The site on this target asks two different things of a binder at once. Part of it is greasy, built from isoleucine, leucine and phenylalanine side chains on a helix, neighboring strands and a loop. Beside that lies a polar, acidic edge with glutamates, an asparagine and exposed backbone. A binder has to fill the first without leaving the second unanswered. The target is the ribosomal processing cysteine protease Prp from Lachnospiraceae, and the binder is a nanobody. Structures and outcomes here are all computed: each result is a predicted shift in binding, and none has been measured.

Target sequence: MISITVCKDKTKGYRELRCEGHALFGYRGSDVVCAAVSVLVINTINGIEQFTEDAFTLDTWSEDETDSSRKPFGRKRGRKDRRQEEQNHIDVKFTEPVSERTTLLMDVLMQGLTEIQSEYGESYVTVTIKEV

Starting nanobody sequence: QVQLQESGGGLVQAGGSLRLSCAASGRIFSDHPMGWFRQAPGKEREFVAAIRRRGGSTYDADSVKGRFAISRDNAKNTVYLQMNSLKPEDTAVYYCAAHKNVVGFPSVDNVAYWGQGTQVTVSS

Modelled complex:
Amino acid sequence: MISITVCKDKTKGYRELRCEGHALFGYRGSDVVCAAVSVLVINTINGIEQFTEDAFTLDTWSEDETDSSRKPFGRKRGRKDRRQEEQNHIDVKFTEPVSERTTLLMDVLMQGLTEIQSEYGESYVTVTIKEV
Amino acid sequence: QVQLQESGGGLVQAGGSLRLSCAASGRIFSDHPMGWFRQAPGKEREFVAAIRRRGGSTYDADSVKGRFAISRDNAKNTVYLQMNSLKPEDTAVYYCAAHKNVVGFPSVDNVAYWGQGTQVTVSS
């Protein structure tokens, strides 16, 4: 299950995108829903970085289910135990009011995530929108 | 053909400074966020710092925050790592990296192109 939280402000626009879930990035898996969500999120963040000048902070980390210590995610190592799952985290925060381009990219992301949630149910992906 | 070329490594005393440079091809430089990793003997390659394609935002590992600063000169297709207050623990081979995207900055799997590496040695 992947959890998406988006914070919006009436004046400044999108403020934060927070994503968390196992197998979110860095591993090719059999879970097509998680892969679809991950591609939409990564593509949107990359697009904002490449095609806008909006400032944002980006924080990413991983944790094992048995070890809550924060680790860099996507680390390449020989895997010893395939039954262990990483919990991946992405936190994007906009530090200024966002441009029209960022608004459009975020609106398209939200459309895609909402469609996935509708088709596959909240057991796979949940999308929460907060007014701030 | 060499697509990323580091320079500026060397021997420096603890507390000293060095500035590393990485010259990139124009296409690599314009198409990728740029960054630095390092690898000490017997350890895994670790993230140091990265900067967006267009500049502005930078991302630093906690171990170097406040001491190292990444910057870029778009006219010269060059990224820099200013290293201040150097410690013996900073001794490593430093690698320039062209990243695939910004989301995976800490991960070696997010690197599309690596430089050859430049040695930095900090003596006590």
């Amino acid at each position: 299950m992947i959890s998406i939280t988006v914070c919006k402000d009436k004046t400044k626009g999108y403020r934060e995108l927070r994503c968390e879930g196992h197998a979110l990035f860095g591993y090719r898996g059999s879970d097509v829903v998680c892969a679809a969500v991950s591609v939409l999120v990564i593509n949107t963040i990359n697009g904002i970085e490449q095609f806008t000048e909006d400032a944002f902070t980006l924080d990413t980390w991983s944790e094992d289910e048995t070890d809550s210590s924060r680790k860099p995610f996507g680390r390449k190592r020989g895997r010893k135990d395939r039954r262990q799952e990483e919990q991946n985290h992405i936190d994007v925060k906009f530090t200024e009011p966002v441009s029209e381009r960022t608004t459009l990219l975020m609106d398209v992301l939200m459309q895609g995530l909402t469609e996935i949630q509708s088709e596959y149910g909240e057991s796979y992906v949940t999308v929460t929108i907060k007014e701030v | 053909q060499v697509q990323l070329q580091e320079s500026g490594g060397g021997l420096v005393q603890a507390g000293g400074s060095l500035r590393l440079s990485c010259a990139a091809s124009g296409r690599i430089f314009s198409d990728h966020p740029m960054g630095w990793f390092r690898q000490a003997p017997g350890k895994e390659r670790e993230f140091v710092a990265a900067i967006r394609r267009r500049g502005g935002s930078t991302y630093d590992a906690d171990s170097v925050k406040g001491r190292f600063a990444i910057s870029r000169d778009n006219a010269k297709n060059t990224v820099y790592l200013q290293m201040n207050s150097l410690k013996p623990e900073d001794t490593a081979v430093y690698y320039c990296a062209a990243h695939k995207n910004v989301v995976g900055f800490p991960s070696v799997d997010n690197v599309a192109y690596w430089g050859q590496g430049t040695q930095v040695t900090v003596s006590s």

Residue numbers run sequentially along each chain, not in an antibody scheme. In the starting model, CDR2 of the binder handles the acidic edge: R52 and R53 both form salt bridges with target E49, and R54 pairs with target E53. CDR3 covers the greasy part, with V103 against target F25, I42 and I45, and V102 against E49 and L58. This is the first working design.

The first mutant carries R53N, S107R and D109N. In the working design, R53 in CDR2 pairs with target E49, packs on E49 and Q50, and hydrogen-bonds to E49 through its own backbone. In CDR3, the S107 side chain bonds to the backbone of G74, and D109 lies against K76. Relative to the working design, the three substitutions are predicted to make the interaction with the target much weaker, so the working design stays. The new contacts can't be read reliably. A likely reason is charge: asparagine can't form a salt bridge with E49, and S107R brings a positive charge toward target R75 and K76.

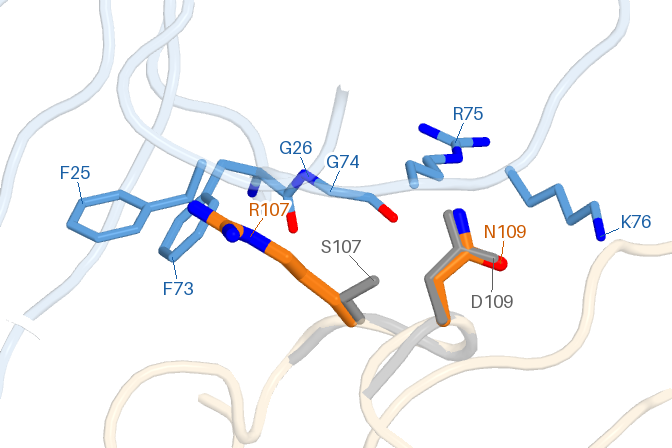
S107R and D109N, laid onto the earlier design's pose, with the old side chains gray, the new ones orange and target residues F25, G26, F73, G74, R75 and K76 blue. Each close-up shows one of several predicted models, with close polar atoms joined by dashes; the description keeps to bonds found in a majority of the models.

The next mutant combines R52N with K100S. R52, in CDR2, packs on target E49 and F56, pairs with E49, and its side chain hydrogen-bonds to the backbone of E49, T52 and D54. K100, in CDR3, has no steady contact. With both in place, the binder plausibly binds the target far worse, by prediction, and neither is kept. The model offers no dependable view of the new side chains. Asparagine is shorter and uncharged, so it probably can't replace what R52 does.

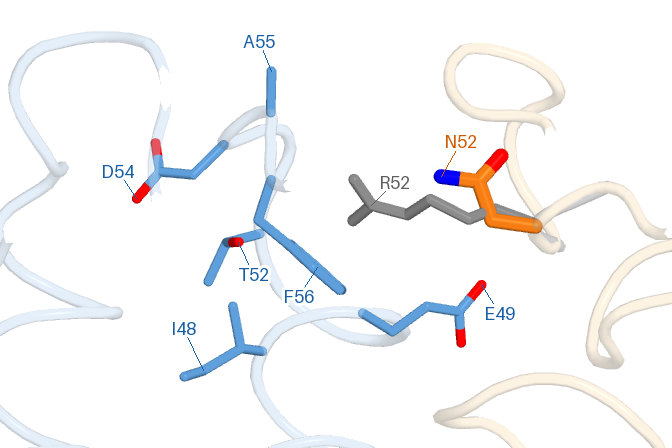
R52N, laid onto the earlier design's pose, with target residues I48, E49, T52, D54, A55 and F56.

R52L, R53A and G104A come next. The two arginines hold E49 as described, while G104 in CDR3 touches nothing steadily. Built from the working design, this mutant is predicted to be much the weaker binder toward the target, and the working design is unchanged. No trustworthy contacts emerge for the replacements. Leucine and alanine carry no charge, so the likely cost is two lost partners for an acidic residue, though G104A can't be separated out.

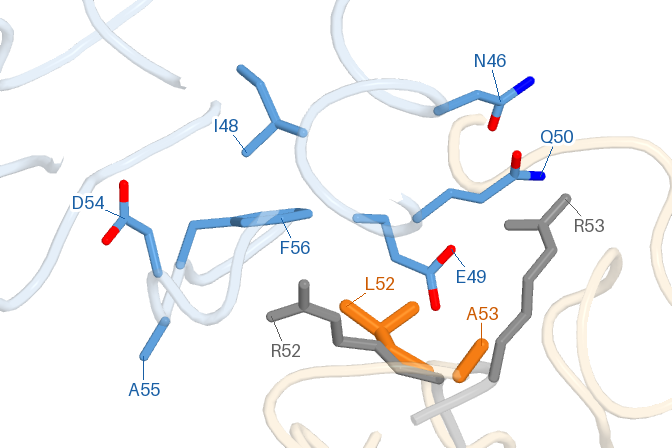
R52L and R53A, with target residues N46, I48, E49, Q50, D54, A55 and F56.

Now the greasy contacts change: Y59I, V102F and V103W. Y59, in CDR2, packs on target L58; V102 packs on E49 and L58; V103 sits against F25, I42 and I45. Taken together, these substitutions appear to disfavor binding in the prediction, and they are dropped. The modelled placement is too uncertain to list new contacts. One plausible reading is that the larger aromatic rings fit poorly where small valines sat.

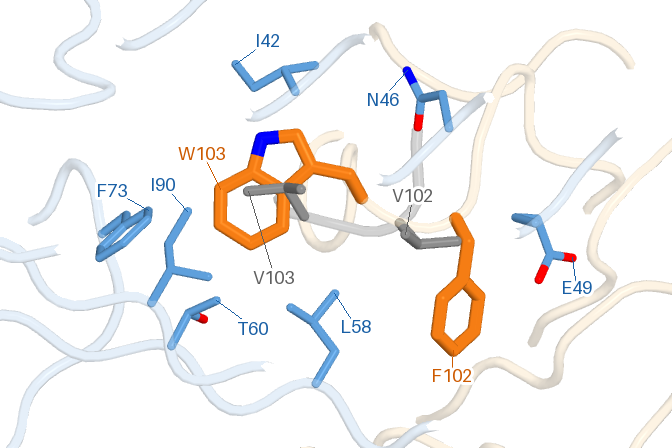
V103W and V102F, with target residues I42, N46, E49, L58, T60, F73 and I90.

The following mutant has N101D, V103F and G104D. N101 packs on target N46, V103 fills the same isoleucine-lined area, and G104 is still without a steady contact. This variant of the binder is predicted to lose affinity, and the working design carries on. Its new contacts remain unresolved. Size at 103 may matter again, but two added negative charges near a site that contains E49 could also contribute.

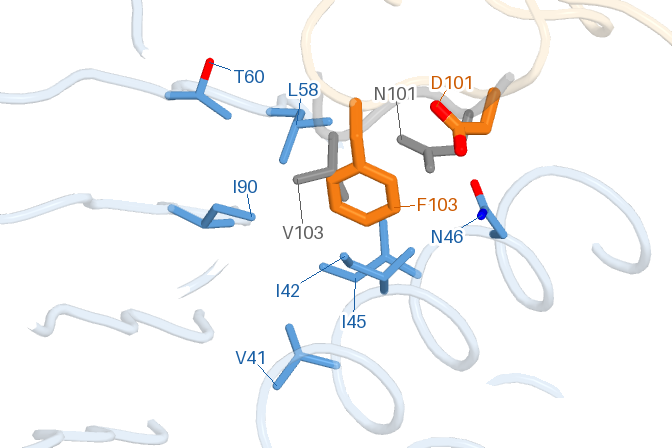
V103F and N101D, with target residues V41, I42, I45, N46, L58, T60 and I90.

N101H and V103Y test the same two CDR3 positions, where N101 meets N46 and V103 meets F25, I42 and I45. Relative to the working design, the pair is predicted to make the interaction much weaker, so both are set aside. Where the new side chains settle is unclear. Tyrosine is bulkier than valine and adds a polar hydroxyl, which probably suits a greasy area poorly; the share due to N101H is unknown.

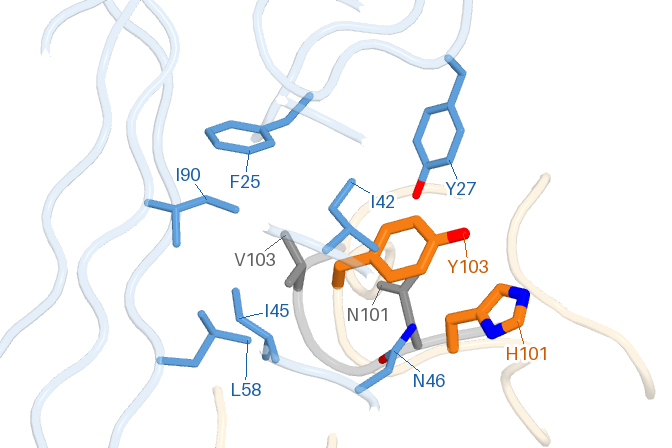
V103Y and N101H, with target residues F25, Y27, I42, I45, N46, L58 and I90.

P106L and S107A move to the far end of CDR3. P106 packs on target P72, and the S107 side chain hydrogen-bonds to the backbone of G74. With the two substitutions in place, the binder plausibly binds the target worse, as modelled, and the earlier residues remain. The new contacts are not defined well enough to describe. Alanine can't make the side-chain hydrogen bond that serine makes, which may be part of the loss.

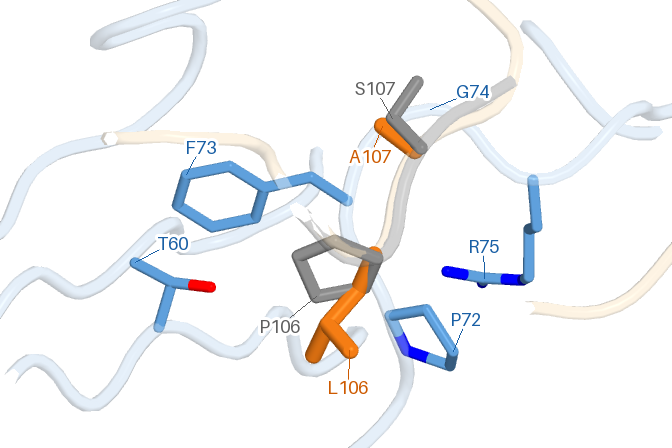
P106L and S107A, with target residues T60, P72, F73, G74 and R75.

P33W in CDR1 and S57K in CDR2 enlarge two residues at the margin of the contact: P33 only grazes target E49, and S57 only grazes F56. Built from the working design, this mutant is predicted to be the weaker binder toward the target, and it is not carried forward. With no reliable placement for either side chain, the contacts don't explain the result. Added bulk is a possible cause, no more.

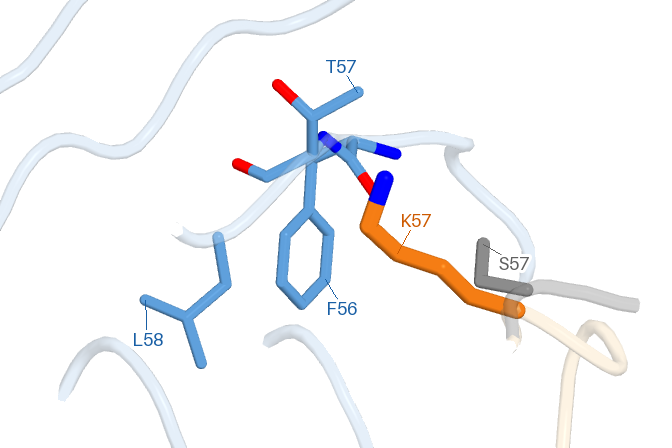
S57K, laid onto the earlier design's pose, with target residues F56, T57 and L58.

V102I and P106R return to CDR3, where V102 packs on target E49 and L58 and P106 packs on P72. Taken together, the substitutions appear to favor binding in the prediction, and this mutant becomes the working design. I102 keeps its packing and adds a hydrogen bond from its backbone to N46. R106 forms a salt bridge with D59, and its side chain bonds to the backbone of T60. Elsewhere V103 reaches F73, F105 reaches L58, and the Y59 side chain bonds to the backbone of F56, while the E44–R75 and R52–E49 salt bridges disappear. The new charge pairing at 106 probably helps, though the two edits are not separated.

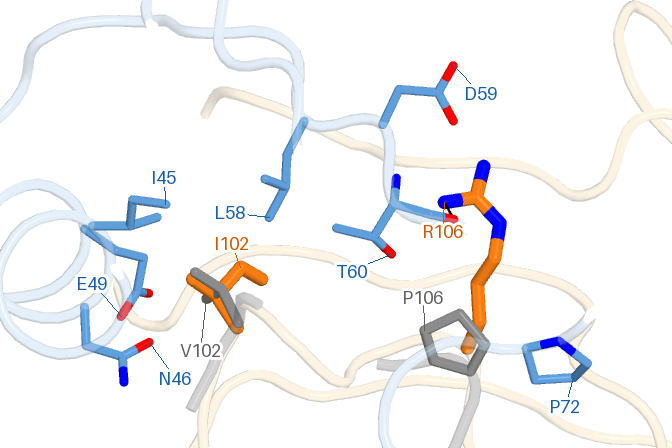
V102I and P106R, with target residues I45, N46, E49, L58, D59, T60 and P72.

P33E, R52L and I102L are made on that design. P33 still grazes E49. R52 packs on E49 and F56, with side-chain hydrogen bonds to the backbone of I48, E49, T52 and D54. I102 packs on E49 and L58. This variant is predicted to lose a large amount of affinity, and the working design holds. The resulting contacts can't be stated with any assurance. Leucine can't make the hydrogen bonds of R52, and P33E places a negative charge near E49; either could hurt.

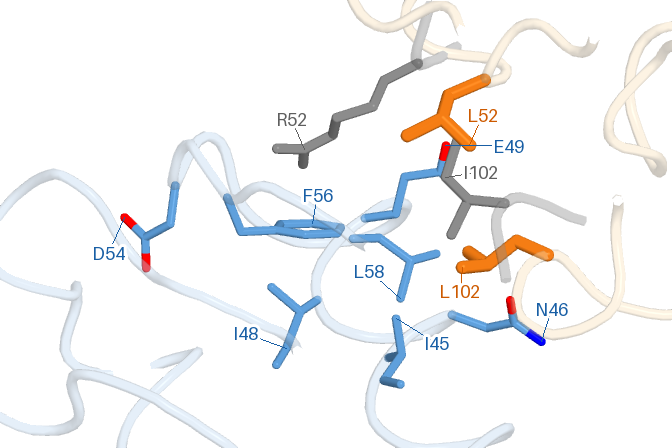
I102L and R52L, with target residues I45, N46, I48, E49, D54, F56 and L58.

R54L, Y59F and D109E follow. R54 pairs with target E53, Y59 packs on T57 and L58 and bonds to the backbone of F56, and D109 packs on K76 and bonds to its backbone. Relative to the working design, the trio is predicted to make the interaction neither stronger nor weaker, and it is not adopted. L54 still packs on E53 and F59 on L58, but E109 has no steady contact. The binder also shifts: R53 gains a bond to the backbone of Q50 and loses its salt bridge with E49, and V103 packs on N46. Losses and gains may offset each other, so the shift prevents a clean reading of any one position.

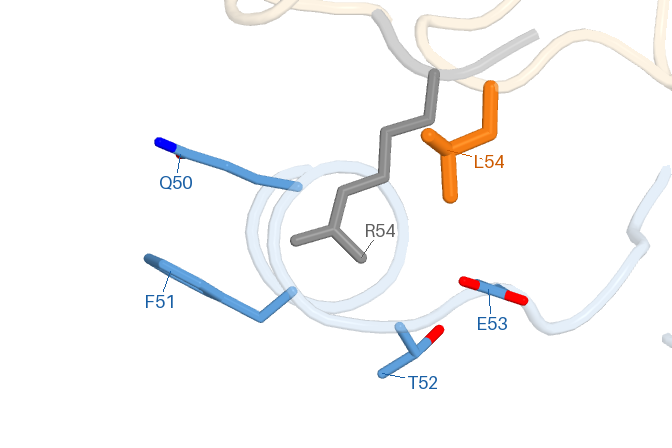
R54L, with target residues Q50, F51, T52 and E53.

S57N and I102N change a CDR2 serine whose side chain bonds to the backbone of F56, and the CDR3 isoleucine against E49 and L58. With both in place, the binder plausibly binds the target far worse, by prediction, and the working design is retained. The model leaves the new contacts undetermined. Asparagine is polar where isoleucine is greasy, a likely mismatch beside L58.

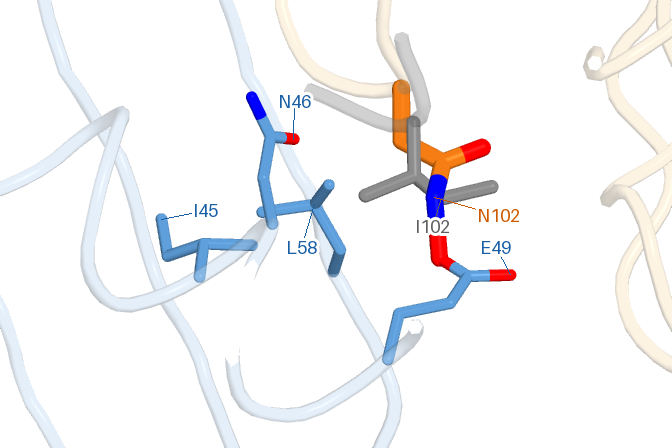
I102N, with target residues I45, N46, E49 and L58.

I102V and F105Y are gentler. I102 has its packing and its backbone bond to N46; F105 packs on L58. Built from the working design, this mutant is predicted to be neither the stronger nor the weaker binder toward the target, so the design stays put. V102 keeps every listed contact of I102, and Y105 keeps the packing while its side chain adds a bond to the backbone of L58. The similar shape and greasiness of valine and isoleucine fit this result.

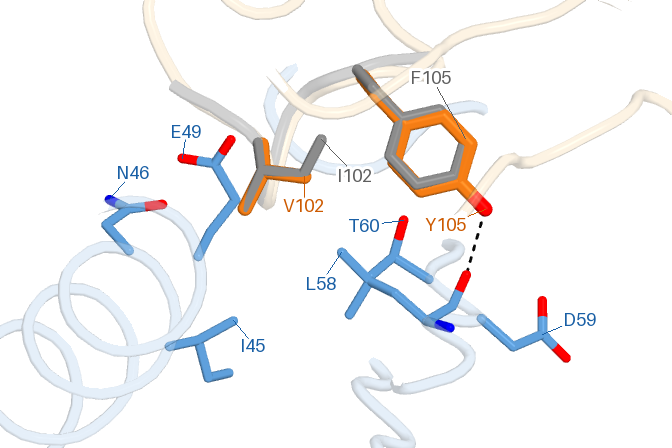
I102V and F105Y, with target residues I45, N46, E49, L58, D59 and T60.

R53H and D109Y revisit two polar positions: R53, with its salt bridge to E49 and packing on E49 and Q50, and D109, which contacts K76. Taken together, they appear to disfavor binding in the prediction, and neither is kept. H53 still bonds to E49 through both side chain and backbone, but loses the salt bridge and the Q50 packing. Y109 packs on R75 and K76, and R52 regains a salt bridge with E49. Histidine is smaller and usually less charged than arginine, so it is probably a partial substitute.

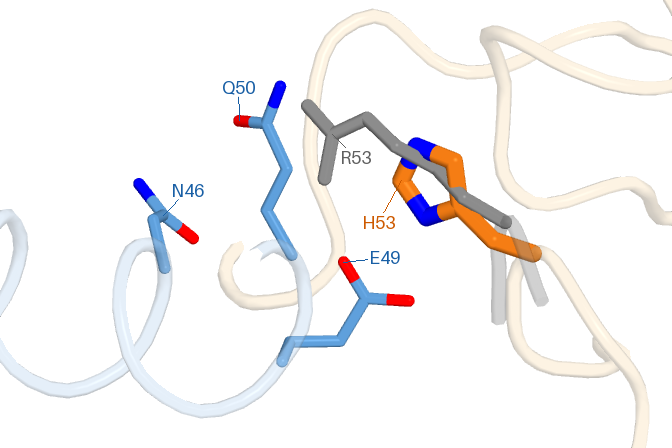
R53H, with target residues N46, E49 and Q50.

H32Y, Y59N and G104L span all three CDRs. H32 and G104 have no steady contact, while Y59 packs on T57 and L58 and bonds to the backbone of F56. This variant of the binder is predicted to gain affinity, and it becomes the working design. L104 now packs on I42, the N59 side chain bonds to the backbone of L58, and Y32 still touches nothing steadily. R54 packs on E53, while R52 loses its bonds to the backbone of E49, T52 and D54. A greasy leucine meeting I42 is the likeliest benefit, but it is not isolated.

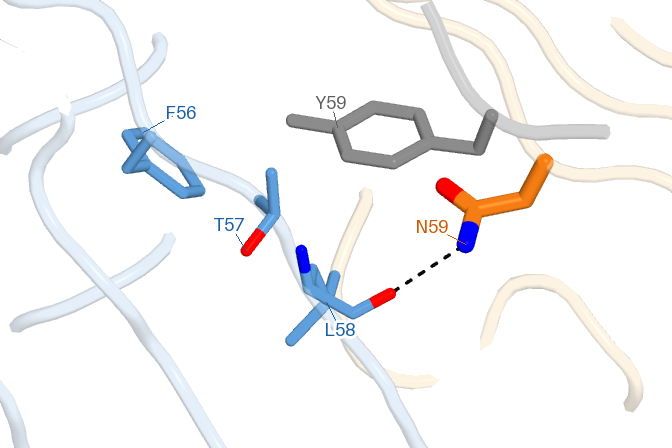
Y59N, with target residues F56, T57 and L58.

P33A and L104F are tried on the new design, where P33 grazes E49 and L104 packs on I42. Relative to the working design, the pair is predicted to make the interaction weaker, and L104 and P33 remain. A33 still grazes E49, and F104 actually touches more, reaching I42, F73 and G74. V103 also packs on F73, and N101 trades its packing on N46 for a hydrogen bond. These contacts don't explain the loss.

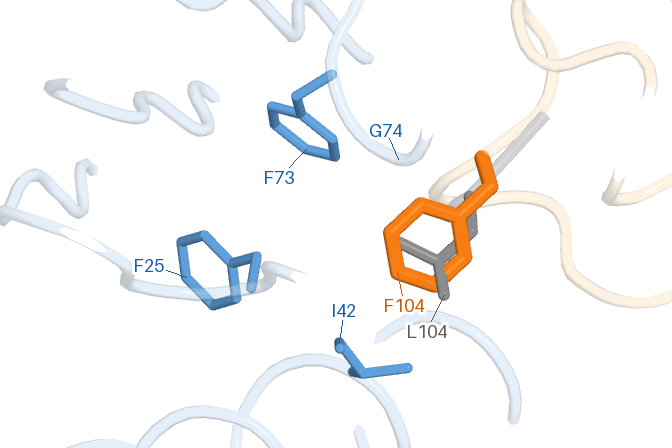
L104F, with target residues F25, I42, F73 and G74.

I28T in CDR1 and F105L in CDR3 come next. I28 has no steady contact; F105 packs on L58. With both in place, the binder plausibly binds the target better, as modelled, and this mutant is now the working design. T28 makes no steady contact, and L105 has given up the one to L58. I102 gains packing on I45 and F56, but R54 loses its packing on E53, and N59 and R106 lose bonds to the backbone of L58 and T60. The fuller burial of I102 may help, yet the contacts alone don't settle it.

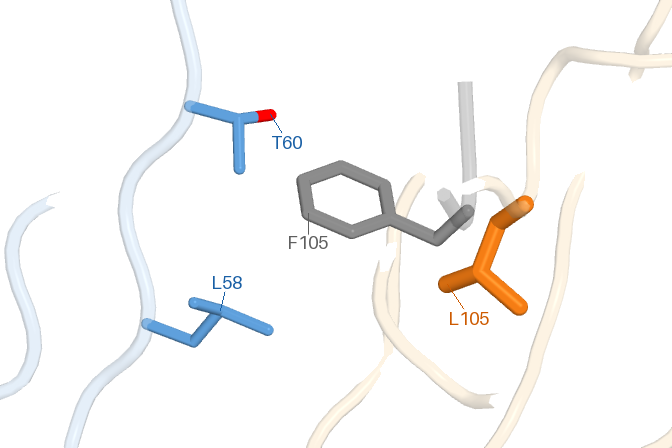
F105L, with target residues L58 and T60.

R54S and H99N are built on this version. Here the R54 side chain hydrogen-bonds to the backbone of E49, Q50 and T52; H99 has no steady contact. The mutant is predicted to be much the weaker binder toward the target, and the working design stands. S54 merely brushes E49, and N99 touches nothing steadily. R52 gains a salt bridge with E49 but loses its bond to the backbone of F56. Serine is too short to replace the long arginine, which is the probable reason.

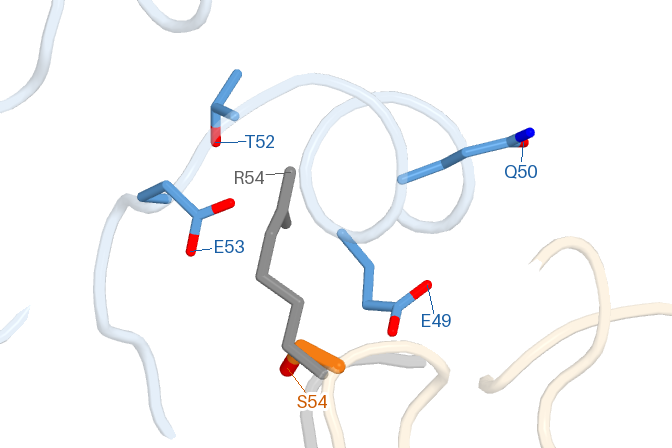
R54S, with target residues E49, Q50, T52 and E53.

The best design overall is therefore the one carrying I28T, H32Y, Y59N, V102I, G104L, F105L and P106R, predicted to bind far better than the starting nanobody.

Final nanobody sequence: QVQLQESGGGLVQAGGSLRLSCAASGRTFSDYPMGWFRQAPGKEREFVAAIRRRGGSTNDADSVKGRFAISRDNAKNTVYLQMNSLKPEDTAVYYCAAHKNIVLLRSVDNVAYWGQGTQVTVSS

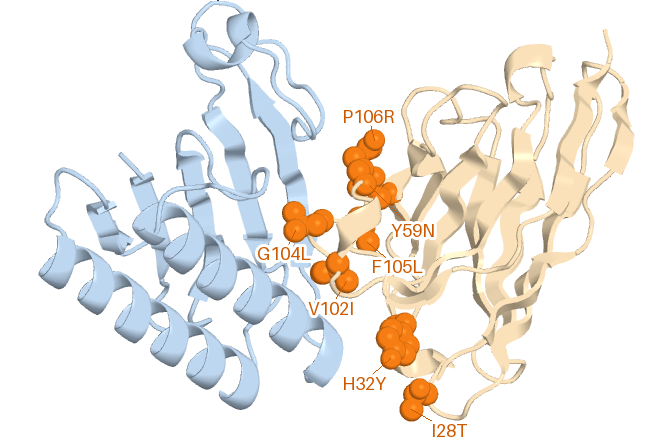
The whole final complex, with the target pale blue, the binder pale orange and the side chains that differ from the start shown as orange spheres.

What this target wants, as far as the predictions favor anything, is an arginine-rich CDR2 over the acidic edge and a compact, greasy CDR3 beside it. Binder positions 52 and 53 favor arginine to engage E49 and its surroundings; every replacement tried there sits in a losing combination, with histidine at 53 costing less than asparagine or alanine. Position 54 is less settled: leucine passes without net change in a shifted pose, but serine accompanies a large loss.

In CDR3, position 102 favors isoleucine or valine against E49 and L58, and polar asparagine there looks unwise. Position 103 favors valine against I42 and I45, since phenylalanine, tyrosine and tryptophan all appear in weaker mutants. Leucine at 104 suits I42, and phenylalanine gains contacts without a predicted benefit. Position 105 is more tolerant, and arginine at 106 looks useful although its polar contacts vary, with only packing on P72 in the final model. Avoid positive charge at 107, near R75 and K76, and be wary of changing P33. Most of these edits were tested in company, so single substitutions at 54, 104 and 106 would teach the most next.